Engineer: What is the target?

Analyst: A hemerythrin domain-containing protein from Burkholderiales, possibly just one domain of it.

Engineer: The target sequence is: MKQQPAYEDAIDLLDADHKLVKKLFIDFGALVEDDAPPQFKQLVAAKICRELTIHAQVEEEIFYPAVREAIGDEALMDEAEAEHAQAKELIAKIEGMEADDEGFDDAVKSLGEMIDEHVHEEREQIFLKAKYADLDLRGMVPDLVARKKALQPGKPAPSRAKKTTRASAKKEHA

The starting design, a 65-residue minibinder, is: NKMSKKEIYEVLKGIFNFLRKVLFMLIELYEDDSVSEEEKAEIYKMQEETMEMLLDVRSMMKKVQ

The two are predicted to dock like this:
Amino acid sequence: MKQQPAYEDAIDLLDADHKLVKKLFIDFGALVEDDAPPQFKQLVAAKICRELTIHAQVEEEIFYPAVREAIGDEALMDEAEAEHAQAKELIAKIEGMEADDEGFDDAVKSLGEMIDEHVHEEREQIFLKAKYADLDLRGMVPDLVARKKALQPGKPAPSRAKKTTRASAKKEHA
Amino acid sequence: NKMSKKEIYEVLKGIFNFLRKVLFMLIELYEDDSVSEEEKAEIYKMQEETMEMLLDVRSMMKKVQ
């Protein structure tokens, strides 16, 4: 069954992710400001890490290979993937912490600064070059949407202190 | 029939405190052994929606101060 895309093109879809994640970092900052319960901070941090992991994966699997082929700027694309690797290391660190651990808030803040810089550079260089390349940005949307949907887990993991691993439940799809 | 800023703030504070309670209950419910895997997915979605409302109400409280 085919659905009408919600996005104009691939960049619109990826920018929607950037906007969501930016809001989540603001939300986390609000929780820190209020000295909110660690459980609340944990929920927001977990969502940040999940959204970034999925976003980076669809970029690396679909968007970046197409852009790399279209613009021919290997150094730019290598830098972007190196920045993703740095973010994934910090995500793994955060996912290994409890929200009341010393340094948790600073780790999430550091991730937010890293992502803000990455997103700024991506918009100014990669997205700009992709817009003027011979690349069907509109045609990429169905694959990006489908892949994001496939990467959504059926059951979110709770705190890492309570679970080590669990197989995800099979998700029914219309 | 117009509410004062102070009256508006007190209503929002009540809503905020209610949403905090709901969120704690959803967190506790998620961990209960009687909850199926399918129910856990729905409870997690409810946690996210409740957190969003909590932070929206917080934002509105800040604007009314």

Where does it sit?

Analyst: Its two helices cover a hydrophobic patch formed by the target's L31, F40, L43 and V44, bordered by acidic D27, E33 and D34, basic K47 and a loop around P156. All structures and binding outcomes here are computed, not measured.

Engineer: Would you expect M51A to loosen the binder's hold?

Analyst: Yes, the predicted hold loosens sharply. M51, on the second helix, rests against the target's L31, F40 and V44. Alanine probably leaves a hollow there, and the variant finds no reliable placement.

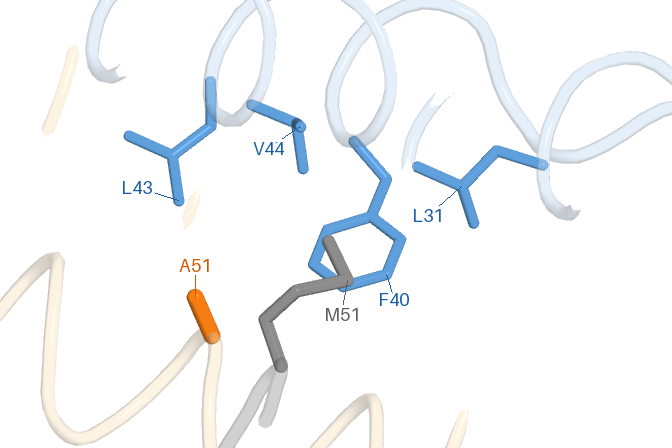
M51A near target L31, F40, L43 and V44, with the old side chain gray, the new one orange and target residues blue. In every panel, a dashed line is a polar contact in that particular model; only those that persist from model to model count as bonds in the text.

Engineer: Suppose K40R were introduced. What would happen to binding?

Analyst: Probably little change. Neither lysine nor arginine at this second-helix position touches the target consistently, so the starting design remains the running best.

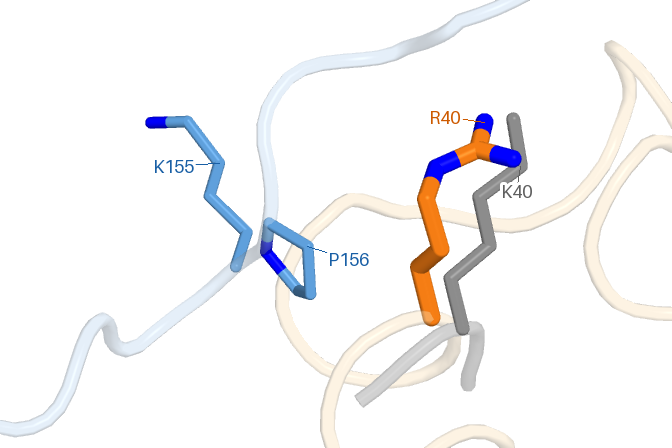
K40R with target K155 and P156.

Engineer: Consider R20S. Does it raise, lower or preserve binding?

Analyst: It raises predicted binding, and this variant becomes the running best. On the first helix, serine meets the target's F40 as arginine did, while binder I27 gains contact with target Q39. Shedding a long, flexible side chain may let the helix settle better.

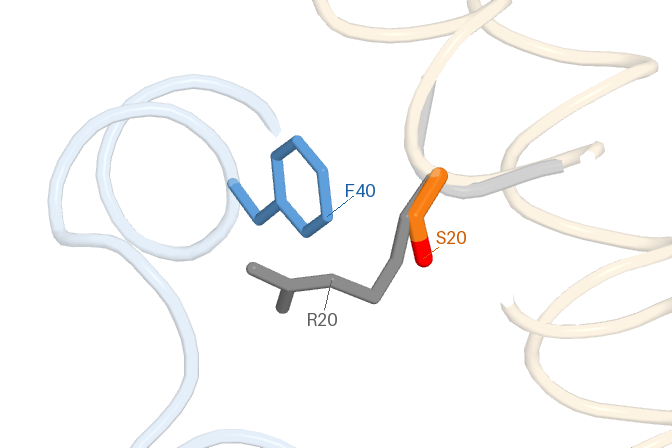
R20S beside target F40, with the old binder laid onto the new pose.

Engineer: Gain, loss or no change from L54V/L55A?

Analyst: A large predicted loss, with no dependable pose. On the second helix, L54 covers the target's F40, and L55 lies against its D27 and L31. Shortening both plausibly strips away hydrophobic packing, though their shares can't be separated.

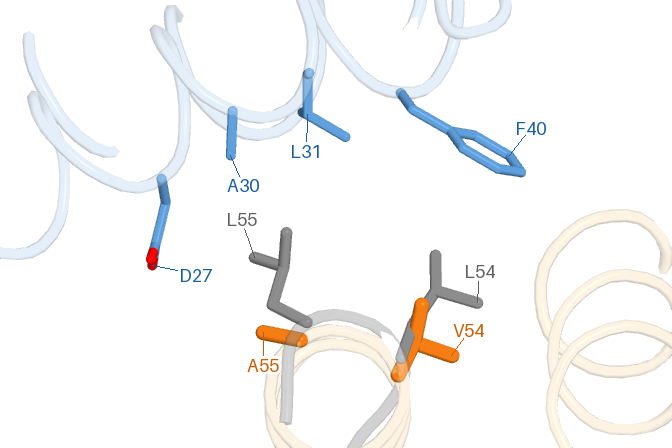
L54V/L55A near target D27, A30, L31 and F40, with the variant overlaid on the earlier pose.

Engineer: With serine now at binder position 20, would you expect M51A to loosen the hold?

Analyst: Yes, again drastically in the prediction, and the pose becomes uncertain. Here M51 reaches the target's L43 as well as L31, F40 and V44, a span that alanine's methyl group cannot cover.

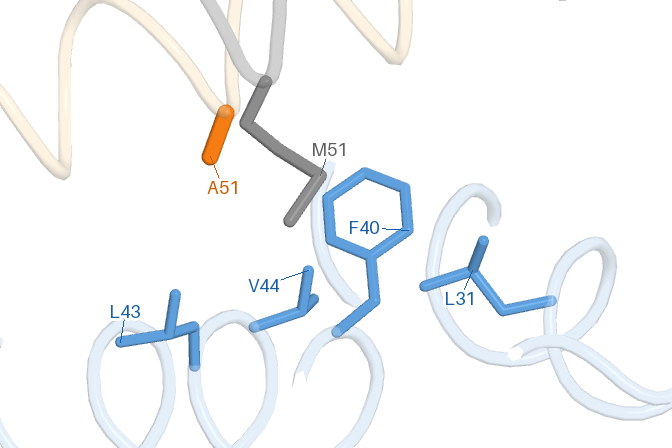
M51A with target L31, F40, L43 and V44.

Engineer: Suppose we introduce F16K/R58I. What happens?

Analyst: Binding would likely improve, making this the running best, with R20S retained. On the first helix, F16 has no stable contact, whereas lysine forms a salt bridge with the target's D34. On the second, R58 gives up bridges to target E33 and D34 and contact with A30, while isoleucine packs against D34. Binder Q47 also eases off target L43. The acidic edge thus keeps a positive partner, but neither swap can take the credit alone.

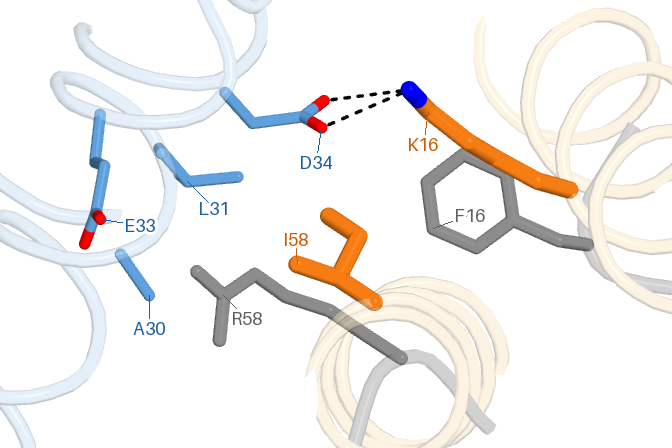
F16K/R58I near target A30, L31, E33 and D34.

Engineer: Consider L55A alone. Does it raise, lower or preserve binding?

Analyst: It lowers predicted binding. Alanine keeps the target's D27 but no longer reaches L31. Binder M51 loses L31 too, F24 leaves target Q39, and Y44 drops its hydrogen bond to target R50. Binder Y44 and Q47 pick up target L43, and E52 pairs with target K47, apparently without making up for the exposed L31.

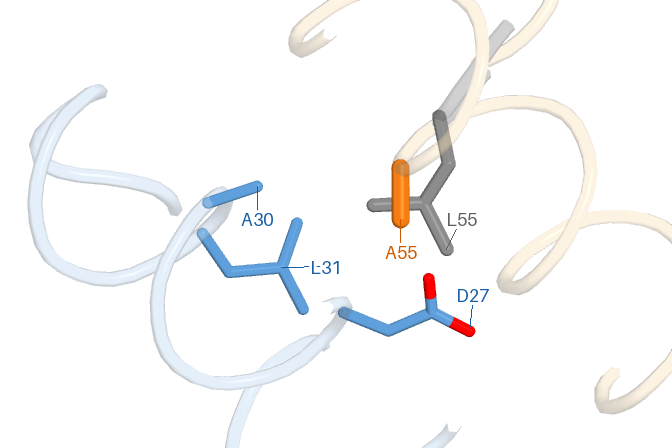
L55A with target D27, A30 and L31.

Engineer: Gain, loss or no change from N1S/L55A?

Analyst: A predicted loss. Binder position 1, in the terminal loop, has no lasting contact either way. A55 again misses target L31, M51 slips off target L31 and F40, and F24 off target Q39. Binder E52 and D56 form salt bridges to target K47 and K23, but D56 also nears the like-charged target D27. The resemblance to the previous variant points to L55A.

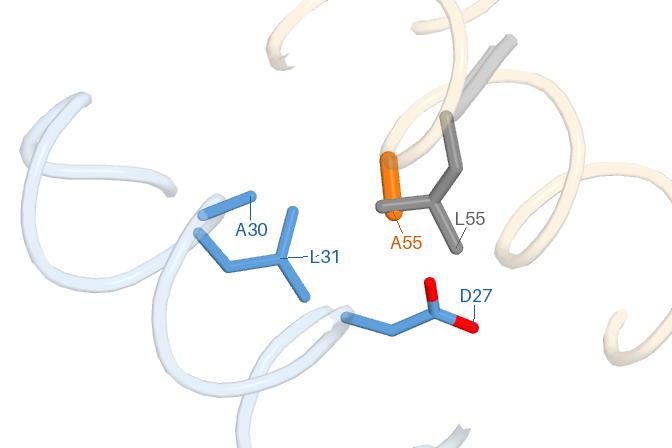
L55A, from N1S/L55A, with target D27, A30 and L31.

Engineer: Would you expect Q47M/S59I to loosen the hold?

Analyst: Yes, it is predicted to loosen. Both sit on the second helix. Methionine packs against the target's L43, which glutamine only grazes, and position 59 stays out of steady contact. Binder M51 loses target L31, so the new packing may come at a neighbour's expense.

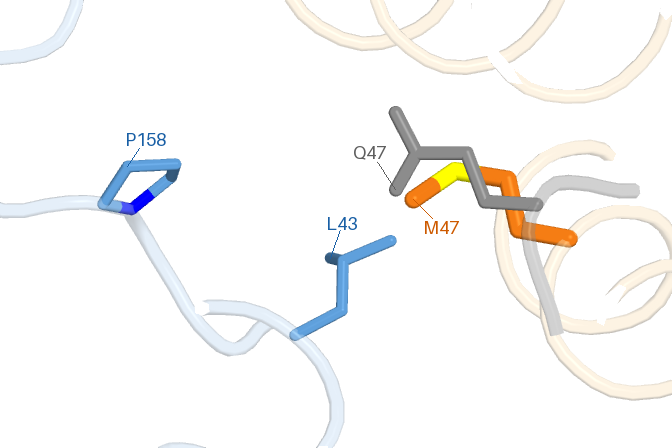
Q47M with target L43 and P158.

Engineer: Suppose S20Y were introduced. How would binding respond?

Analyst: It would probably weaken. Tyrosine keeps the target's F40, adds P37 and hydrogen-bonds to D34, and binder K16 also packs against D34. Those contacts don't explain the drop. Since serine outdoes both arginine and tyrosine, I infer that this position prefers something small.

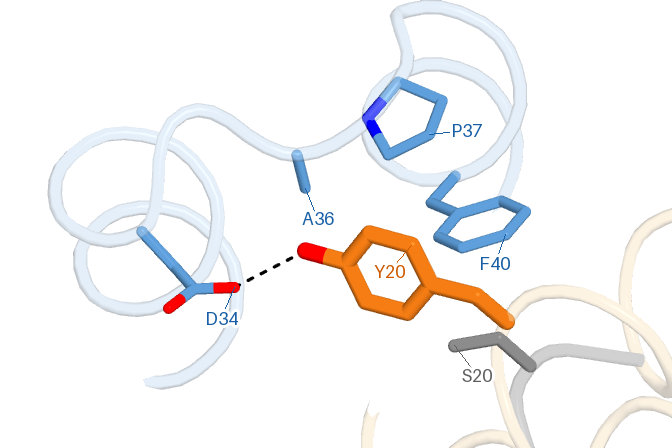
S20Y with target D34, A36, P37 and F40.

Engineer: Consider E28A/L55A. Is binding raised, lowered or preserved?

Analyst: Lowered greatly in the prediction, with no trustworthy pose. L55A removes the leucine that meets target D27 and L31. E28, on the first helix, has no regular target contact, so the interface doesn't explain why the pair fares worse than L55A alone.

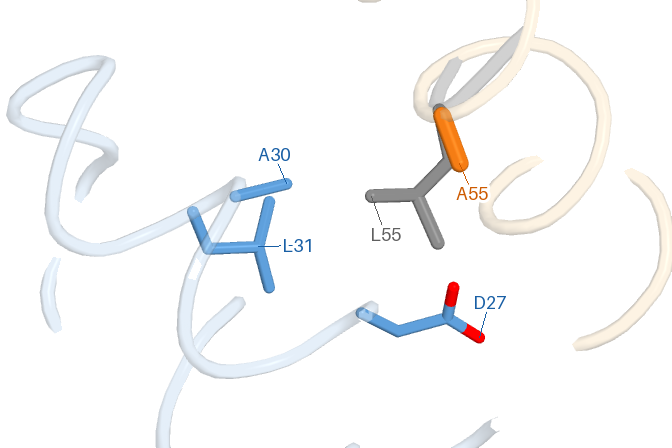
L55A, from E28A/L55A, near target D27, A30 and L31, overlaid on the earlier pose.

Engineer: Gain, loss or no change from K16R/Y30E?

Analyst: A large predicted loss, leaving the placement unresolved. Binder K16 pairs with target D34, while Y30, on the first helix, hydrogen-bonds to the backbone of target P156 and leans on P158. Arginine keeps the charge, but glutamate has neither tyrosine's ring nor its hydroxyl donor. That makes Y30E the likelier cause, though it isn't isolated.

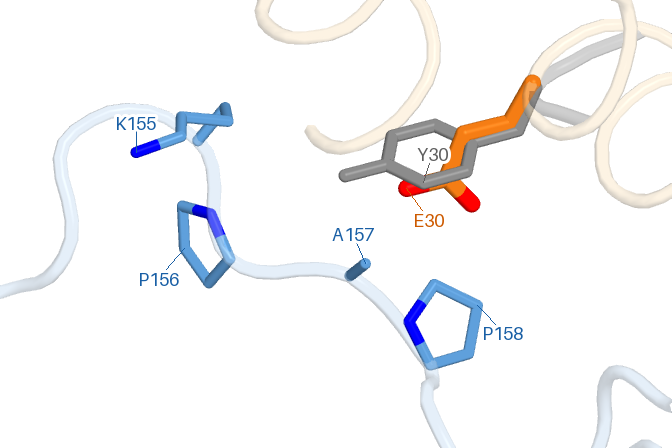
Y30E near target K155, P156, A157 and P158, with the variant overlaid on the earlier pose.

Engineer: Would you expect E37L to loosen the hold?

Analyst: No, the predicted hold is about the same. In the running best, E37 on the second helix only brushes the target's K155, so leucine, which makes no steady contact, gives up little.

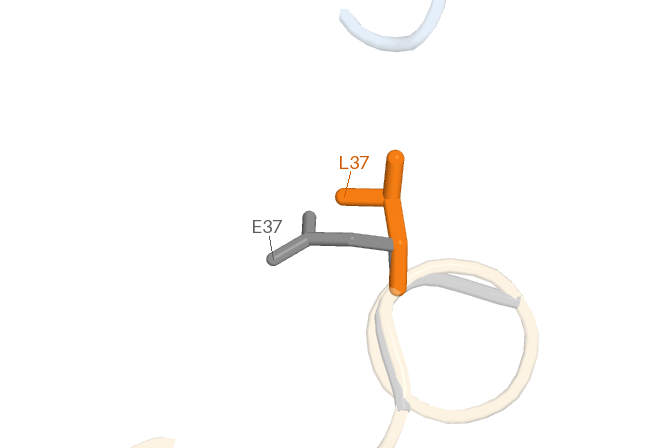
E37L, with the old binder laid onto the new pose and no target residue near enough to draw.

Engineer: Suppose it were E37V instead?

Analyst: Probably little change again. Valine also lets go of target K155, while binder Y30 gains packing on target P156. The glutamate looks dispensable, but neither replacement is carried forward.

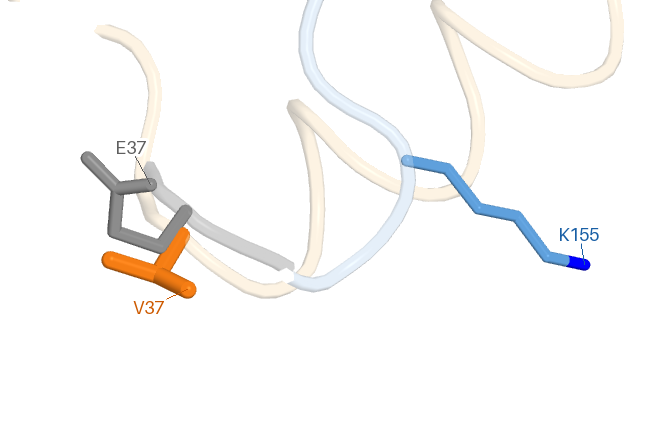
E37V with target K155.

Engineer: Consider L23F/E48L. Does it raise, lower or preserve binding?

Analyst: It lowers predicted binding steeply. On the first helix, phenylalanine keeps leucine's contacts with target F40 and L43 and adds Q39. On the second, L48 trades a salt bridge with target K47 for packing on K47 and L43. Binder Y44 gains target L43, but I27 loses both F40 and L43. The ring may crowd I27 out, the lost bridge may matter, or both.

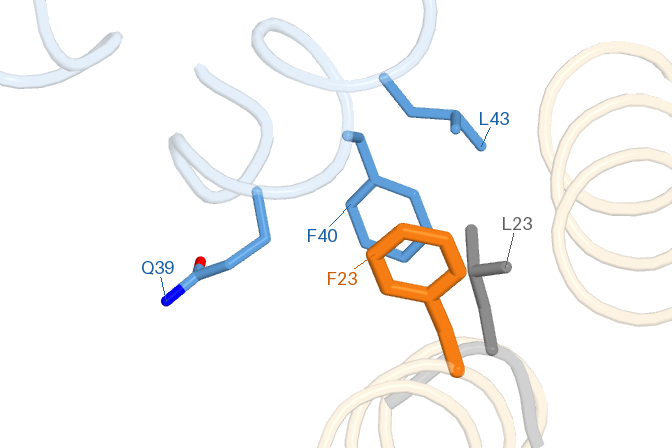
L23F with target Q39, F40 and L43.

Engineer: Gain, loss or no change from E37K/L55M?

Analyst: A predicted loss. Methionine still meets target D27 and L31, but binder I58 loses target D34. K37 makes no consistent contact, though it puts positive charge on the side facing target K155. Either that charge or methionine's different shape could be responsible.

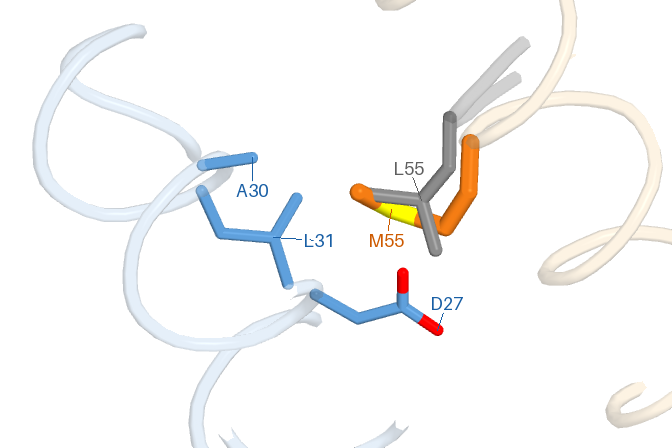
L55M with target D27, A30 and L31.

Engineer: Would you expect E31T/L54P to loosen the hold?

Analyst: Yes, severely in the prediction, and no convincing pose emerges. Binder E31, on the first helix, has no steady contact, whereas L54 covers target F40. Proline removes that leucine and lacks the backbone hydrogen a helix needs, so it is the likelier cause, though threonine may contribute.

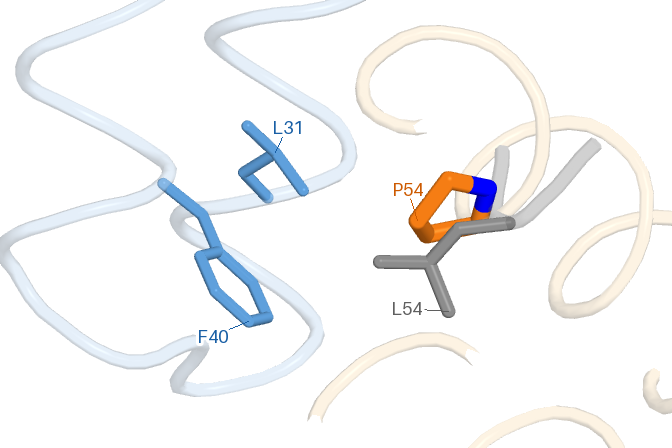
L54P near target L31 and F40, with the variant overlaid on the earlier pose.

Engineer: Which design comes out best overall?

Analyst: The one carrying F16K/R20S/R58I, with a confidently modelled interface and far better predicted binding than the start. Its sequence is: NKMSKKEIYEVLKGIKNFLSKVLFMLIELYEDDSVSEEEKAEIYKMQEETMEMLLDVISMMKKVQ

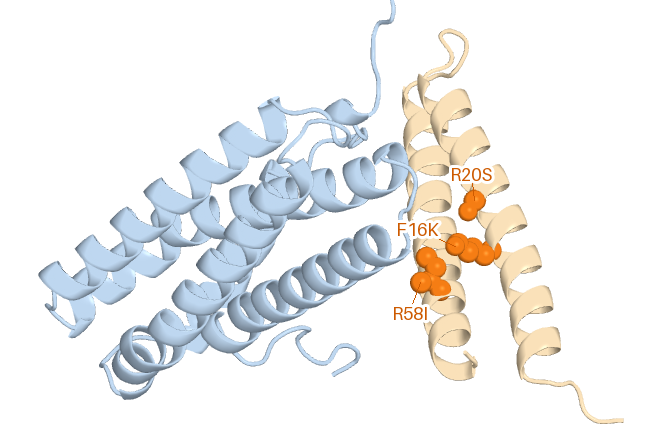
The final complex, target pale blue and binder pale orange, with side chains that differ from the start as orange spheres.

Engineer: So what does this target want from a binder?

Analyst: The predictions favor close hydrophobic cover over the target's L31, F40, L43 and V44. The clearest evidence supports a long nonpolar side chain at binder 51, leucine at 55 and a small residue at 20. Binder L23, F24, I27 and L54 complete the cover on target F40.

Around that patch, the favored design pairs binder K16 with target D34, K62 with target E33, and E48 with target K47, and rests I58 against target D34. Binder Y30 and Y44 hold the target's proline-rich loop, with Y44 also bonding to target R50. None of these is tested alone. Binder positions 37 and 40 tolerate the single swaps tried.

The predictions argue against shrinking M51 or L55 and against bulk at 20. Less certainly, because the swaps come in pairs, they disfavor enlarging L23, removing Y30's ring or E48's charge, and putting proline in the second helix.